User: The target is the mRNA-degrading endonuclease RelE of a Phyllobacterium RelBE toxin-antitoxin system: MIELDYTTRFKKSLSKLSSDQQLLVRNALKLFVGEPHHQDLDFKKRSGSKYYTIRADIRLRIAMTKVGDRFYLLELTGNHDDINSLDRQKR

The starting design is an 87-residue minibinder: MTKFEKLKEESKEELKAFKEELREMKNFSTAKFFAEMFIDDLKTRFLEFRKENPKEGISVDEVIKVVRELKDELYAFLEKLIKEAKQ

Modelled complex:
Amino acid sequence: MIELDYTTRFKKSLSKLSSDQQLLVRNALKLFVGEPHHQDLDFKKRSGSKYYTIRADIRLRIAMTKVGDRFYLLELTGNHDDINSLDRQKR
Amino acid sequence: MTKFEKLKEESKEELKAFKEELREMKNFSTAKFFAEMFIDDLKTRFLEFRKENPKEGISVDEVIKVVRELKDELYAFLEKLIKEAKQ
Repeated sequence: MIELDYTTRFKKSLSKLSSDQQLLVRNALKLFVGEPHHQDLDFKKRSGSKYYTIRADIRLRIAMTKVGDRFYLLELTGNHDDINSLDRQKR
Repeated sequence: MTKFEKLKEESKEELKAFKEELREMKNFSTAKFFAEMFIDDLKTRFLEFRKENPKEGISVDEVIKVVRELKDELYAFLEKLIKEAKQ
């Protein structure tokens, strides 16, 4: 079973979402913990990046880093542009 | 029943179901993580309700009170689960 923790940046990005969007994020994370390869999550490592992503909704993603064998650190939630800005800072 | 009382009742039912989800989690750090997310969601929900329903006359203090009551109930439940696991 996957373990999760989060950064201050993730918590701030989550708090900016509506209650409906926060529910979508929470449900995606519940699914990820139990079934990380579930097709709806589209769990993958971004090409050329340390970041992994899952889909919470068609326009809502969660970025994370792998910090252990079954341990992920949540870094940011937001739209595609928000996630892309993380990669630009590292490239 | 007022709209606010209905929201409180719905949130209490959601908390009841969520407690059962927490009971099935085998890792305390994971349960604590989701409990914190659940409370953040409740805060957002009640603040949005207040903004969207100004005629209800709900103060920020009333929002803080109800969210704190639900939070205290949830964390008391977590403490109970921890004590049961030590036995």

How does it sit on the target?

Model: Every structure and binding outcome here comes from prediction, and none is measured. The binder's second helix supplies most of the interface. Its F33 rests against target L4, Y6, L29 and L74, its F34 against R26, L29, K30 and V33, and its M37 against L14, R26 and L29. Binder E36, T44 and E48 hydrogen-bond to target Y6, Q22 and the S19 backbone, respectively, while binder D40 and D41 form salt bridges with K11 and R26.

From the first helix, binder E14 and E21 pair with target R26 and K30, and the binder's loop residue N27 hydrogen-bonds to E3. This design is the template for comparison until a variant improves on it.

User: Describe the change in predicted affinity resulting from R45K.

Model: Predicted affinity falls. Binder R45, on the second helix, lies near the like charge of target R26. Lysine keeps that charge, and the variant cannot be placed reliably on the target. The contacts do not explain why arginine does better.

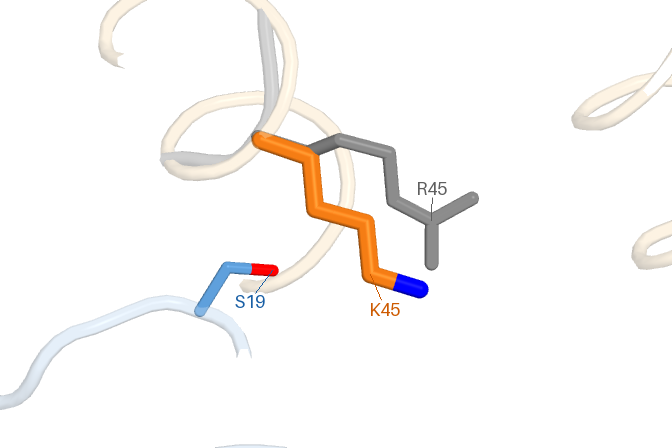
R45K laid onto the template's pose, with the old side chain gray, the new one orange and target S19 blue. The close-ups each come from a single predicted structure, whose polar contacts are dashed; the text counts only contacts that most of the models share.

User: Does binding get worse or better with R45E?

Model: Worse, the prediction says. Glutamate could in principle turn repulsion from target R26 into attraction, yet no convincing complex emerges. Keeping and reversing the charge both lose ground, so charge alone seems a poor guide here. R45 stays.

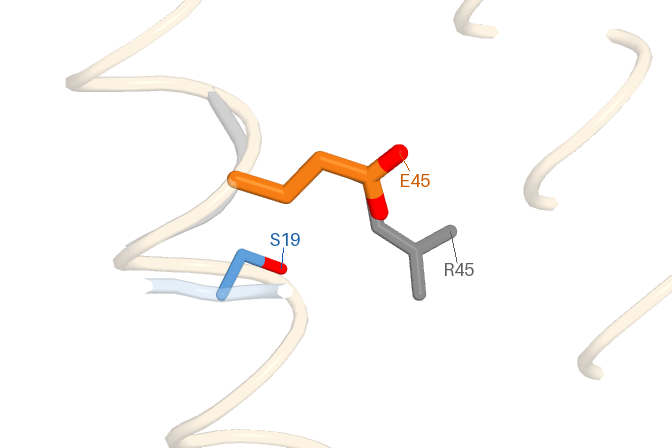
R45E laid onto the template's pose, with target S19.

User: What is the expected affinity change for F33Y?

Model: A decrease. The second helix's F33 sits among target L4, Y6, L29 and L74, and with tyrosine the binder's placement becomes uncertain. The added hydroxyl may not fit at the tip of a ring in this largely nonpolar patch.

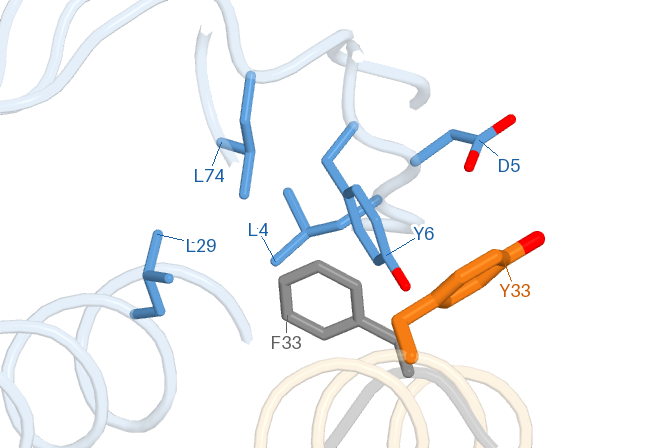
F33Y with target L4, D5, Y6, L29 and L74.

User: How does predicted affinity respond to F34Y?

Model: It falls sharply. Binder F34 lies against target L29 and V33 and the long side chains of R26 and K30, whereas the variant has no dependable binding mode. Burying a hydroxyl without a hydrogen-bond partner is a plausible cost.

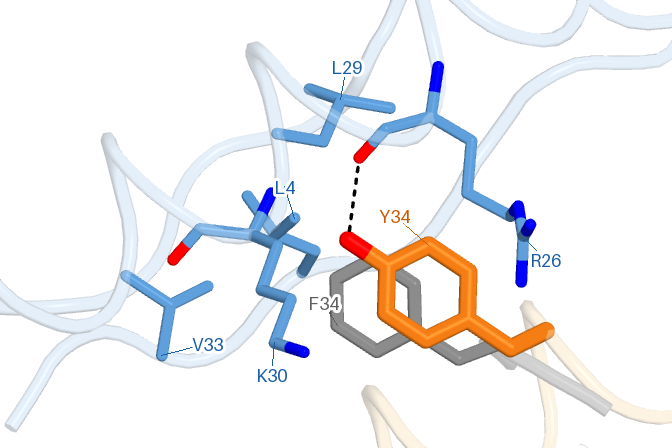
F34Y with target L4, R26, L29, K30 and V33.

User: Is binding worse or better with F33W?

Model: Far worse, by prediction. The phenyl ring's fit beside target L4 and Y6 gives way to an unresolved arrangement. Tryptophan is bulkier than tyrosine and does more harm, which suggests limited room at binder position 33.

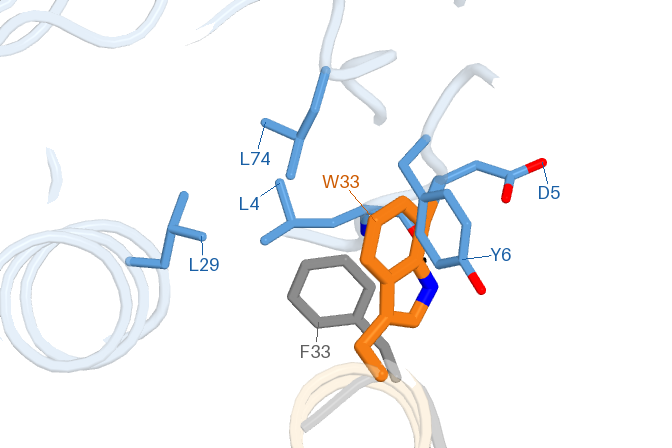
F33W with target L4, D5, Y6, L29 and L74.

User: What affinity change is expected for M37E?

Model: A large decrease. Binder M37 reaches from the second helix to target L14, R26 and L29, and glutamate leaves the complex poorly defined. Putting a charge between leucines probably costs more than the nearby arginine can repay.

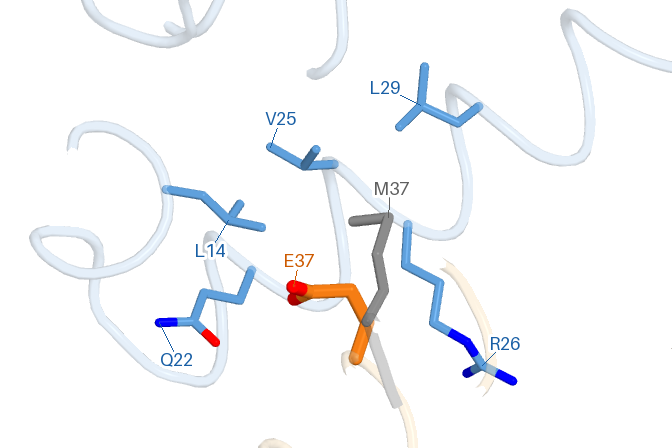
M37E with target L14, Q22, V25, R26 and L29.

User: Describe what F38E does to predicted affinity.

Model: Predicted affinity drops. Binder F38, also on the second helix, only grazes target R26, yet the glutamate variant finds no clear seat on the target. So slight an original contact does not account for the loss.

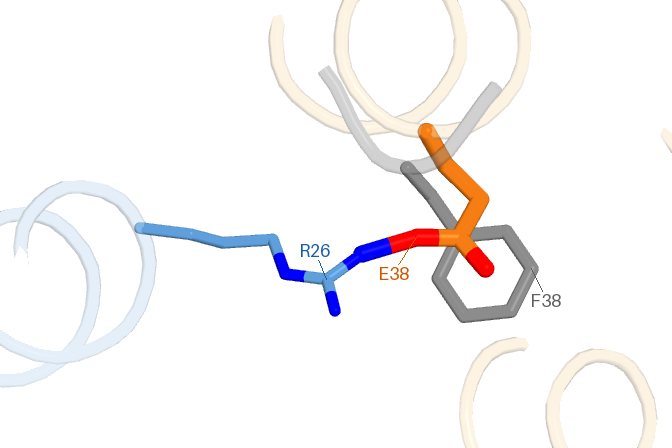
F38E with target R26.

User: Can you tell me whether binding gets worse or better with E21M?

Model: It is predicted to get worse. E21, on the binder's first helix, forms a salt bridge with target K30 that neutral methionine cannot make. The docking becomes uncertain, suggesting that this charge pair helps position the binder.

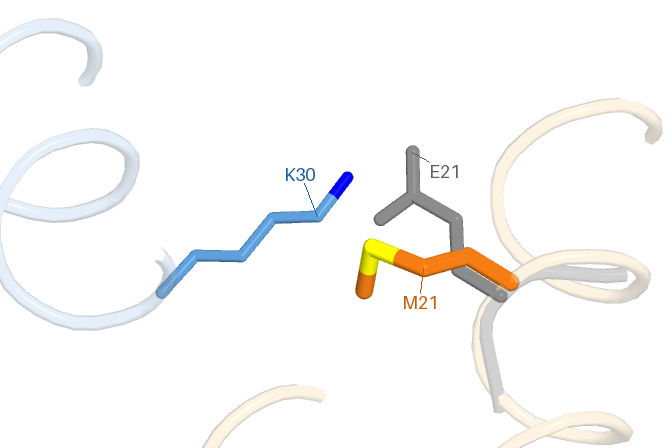
E21M with target K30.

User: What is the expected affinity change for E36I?

Model: A decrease. Binder E36 hydrogen-bonds from the second helix to target Y6, while the isoleucine variant yields no trustworthy placement. This position may need a polar or longer side chain. The starting design remains the template.

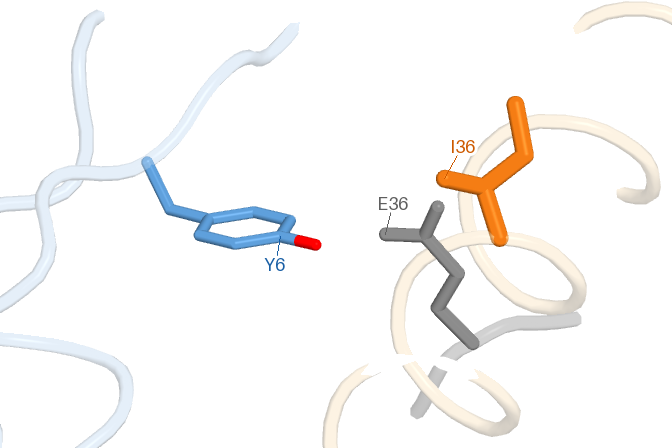
E36I with target Y6.

User: Describe the change in predicted affinity with F38N.

Model: Predicted affinity holds about steady. Asparagine brushes target R26 as lightly as phenylalanine does, although binder E14 loses its salt bridge to that arginine. The ring seems dispensable, so the trouble with F38E may lie in glutamate itself. The template keeps F38.

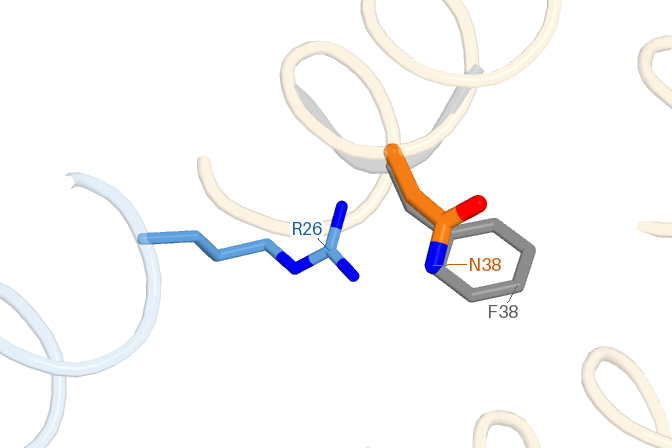
F38N with target R26.

User: Does F33T make binding worse or better?

Model: Far better, according to the prediction. Threonine gives up the ring's packing against target L4, L29 and L74, but still touches Y6 and hydrogen-bonds to the L4 backbone. Binder S29 and T30 also gain hydrogen bonds to that backbone, including a backbone-to-backbone bond from T30, while binder E36 loses its bond to Y6.

A smaller side chain probably lets this end of the helix settle against the target's strand, consistent with the losses for larger rings. This variant becomes the template.

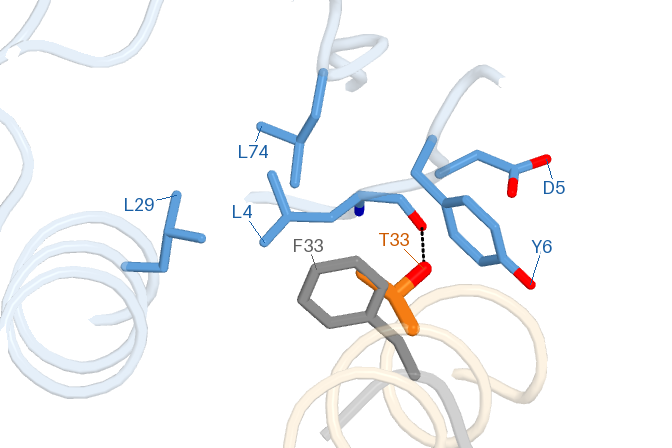
F33T with target L4, D5, Y6, L29 and L74.

User: What affinity change is expected from adding E48R?

Model: A large decrease. Binder E48, further along the second helix, hydrogen-bonds to the backbone of target S19. Arginine bonds to the S15 backbone instead, and the binder shifts. Binder F18 and E21 pick up target R26, but E14 loses it, binder N27 trades packing on E3 for M1, and binder S29 lets go of L4. The longer, oppositely charged side chain seems to favor a poorer alignment, so E48 stays.

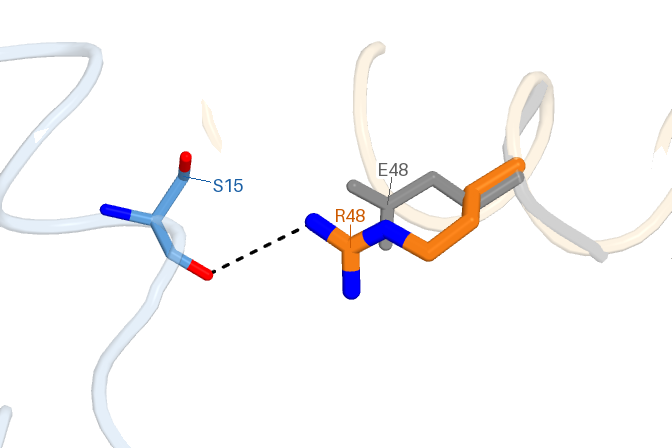
E48R with target S15, the old binder laid onto the new pose.

User: What happens to predicted affinity with M37Q?

Model: It falls steeply. In this template, binder M37 nestles among target F10, L14, R26 and L29, and with glutamine no reliable complex appears. Since neutral glutamine suffers as glutamate does, polarity itself is the likely problem.

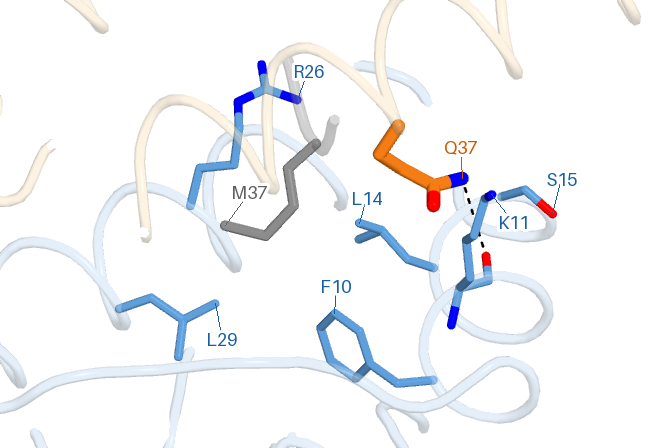
M37Q with target F10, K11, L14, S15, R26 and L29.

User: Is binding worse or better with D40N?

Model: Better, as modelled. In the template's second helix, D40 only skims target K11, L14 and Q22. Asparagine lies against L14 and S15 and hydrogen-bonds to S15 and Q22, while binder F34 gains packing against R26. An amide can donate as well as accept hydrogen bonds, which may suit these neutral partners. D40N joins F33T in the template.

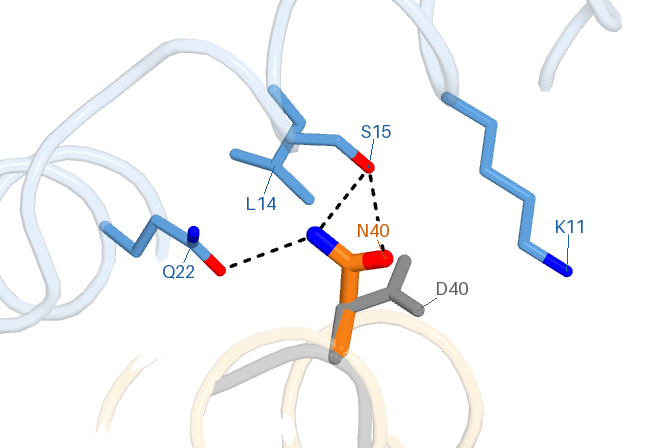
D40N with target K11, L14, S15 and Q22.

User: What is the expected affinity change for M37I?

Model: None to speak of. Isoleucine retains methionine's contacts with target F10, L14 and R26 but misses L29. Binder F38 gains packing against target R26, while binder D41 loses its salt bridge there. Set beside the polar substitutions, this suggests position 37 chiefly needs hydrophobicity. The template keeps methionine.

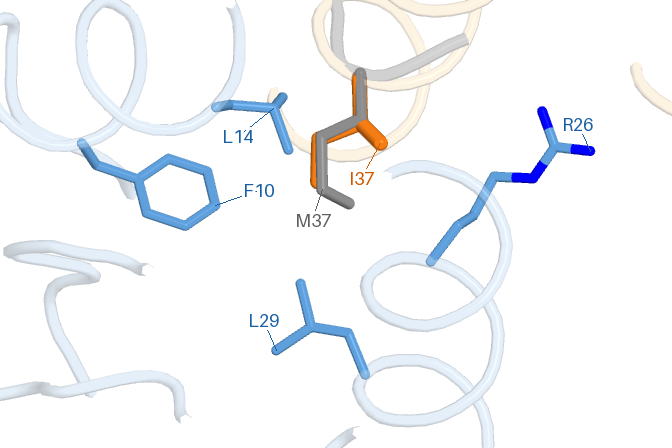
M37I with target F10, L14, R26 and L29.

User: Describe the effect of F34I on predicted affinity.

Model: Predicted affinity falls a long way. Binder F34 spans target L4, R26, L29, K30 and V33, whereas isoleucine reaches only R26 and K30. Binder N40 also loses packing against S15, and new contacts from binder M25 to K30 and binder T30 to I2 and V33 do not compensate. Given the tyrosine result, the site appears to want both a ring's reach and a nonpolar tip. F34 stays.

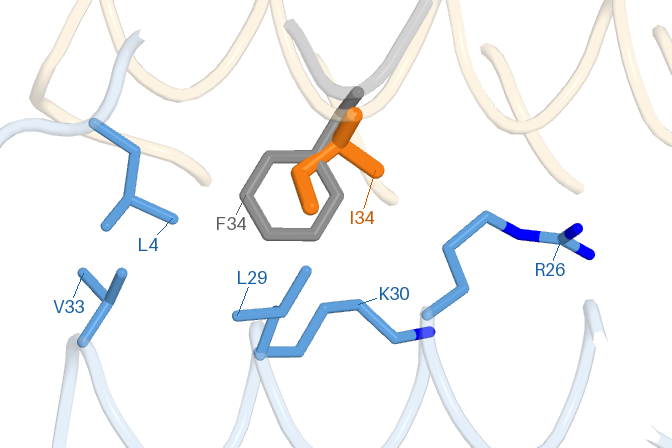
F34I with target L4, R26, L29, K30 and V33.

User: Does binding get worse or better with S29T?

Model: Most likely neither, going by the prediction. Binder S29, early in the second helix, hydrogen-bonds to the backbone of target L4, while threonine leans on target D5 instead. The exchange looks roughly even, and the substitution is not carried forward.

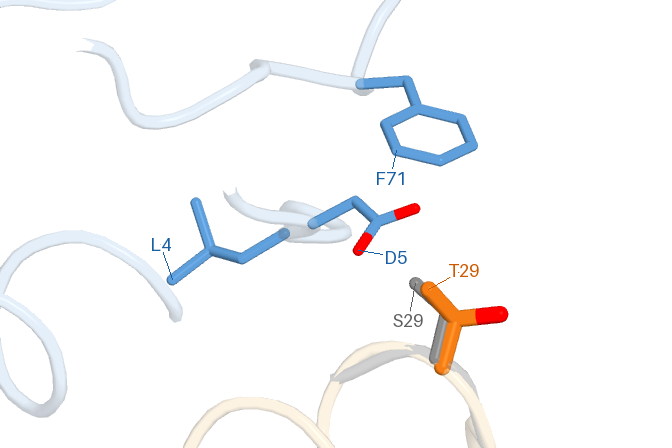
S29T with target L4, D5 and F71.

User: What affinity change is expected for D41E?

Model: An increase. On the second helix, glutamate preserves aspartate's salt bridge with target R26, along with its packing and backbone hydrogen bond to Q22. It drops the hydrogen bond to target S19 and reaches L23. Binder M37 gains contact with target V25 and binder E48 gains a hydrogen bond to S19, though binder N40 loses packing against L14 and S15. The extra methylene plausibly adds packing while maintaining the charge pair. The template takes on D41E.

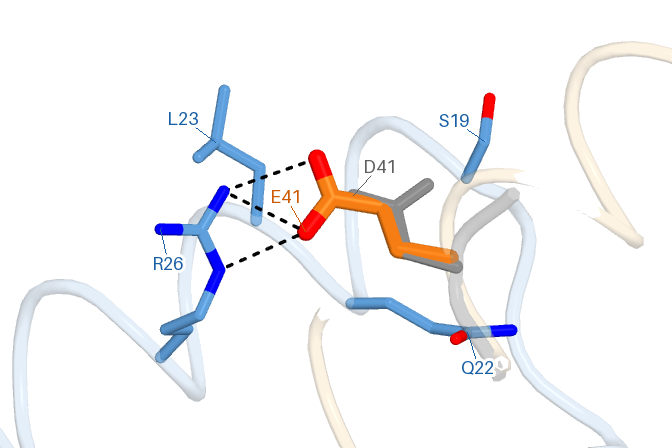
D41E with target S19, Q22, L23 and R26.

User: Which design is best overall?

Model: F33T/D40N/D41E, which has a confidently modelled interface and is predicted to bind far better than the start. Its sequence is: MTKFEKLKEESKEELKAFKEELREMKNFSTAKTFAEMFINELKTRFLEFRKENPKEGISVDEVIKVVRELKDELYAFLEKLIKEAKQ

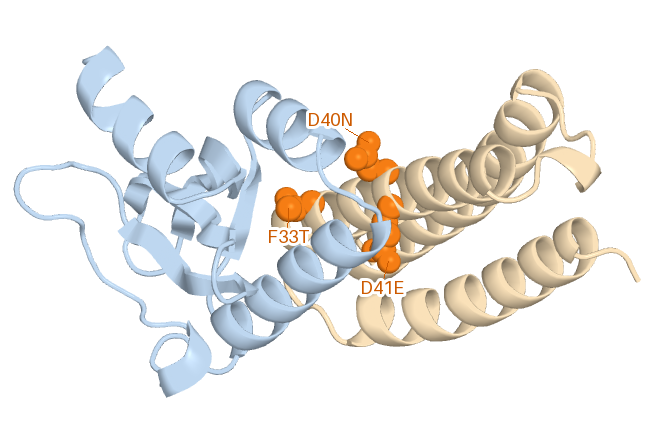
The whole final complex, with the target pale blue, the binder pale orange and the F33T/D40N/D41E side chains as orange spheres.

User: What does this target want from a binder?

Model: The predictions favor a helix with a nonpolar center. At binder position 34 that means phenylalanine, covering target L4, R26, L29, K30 and V33. At 37 it means methionine or isoleucine, against target F10 and L14. Beside these, they strongly favor a small threonine at 33, which appears to let binder S29 and T30 hydrogen-bond to the target's L4 backbone.

Around that center, they favor asparagine at 40 for target S15 and Q22, and glutamate at 41 for target L23 and R26. They also favor keeping binder E21 opposite K30, E36 beside Y6 and K11, and E48 at S19, as well as binder R45, whose role is unexplained. Binder positions 29 and 38 allow some latitude, accepting threonine and asparagine respectively.

They disfavor aromatic bulk at 33, tyrosine or isoleucine at 34, polar side chains at 37, nonpolar replacements at 21 and 36, and arginine at 48. Nor is closeness to target R26 reason enough to add an acid, since glutamate at 38 or 45 lowers predicted affinity.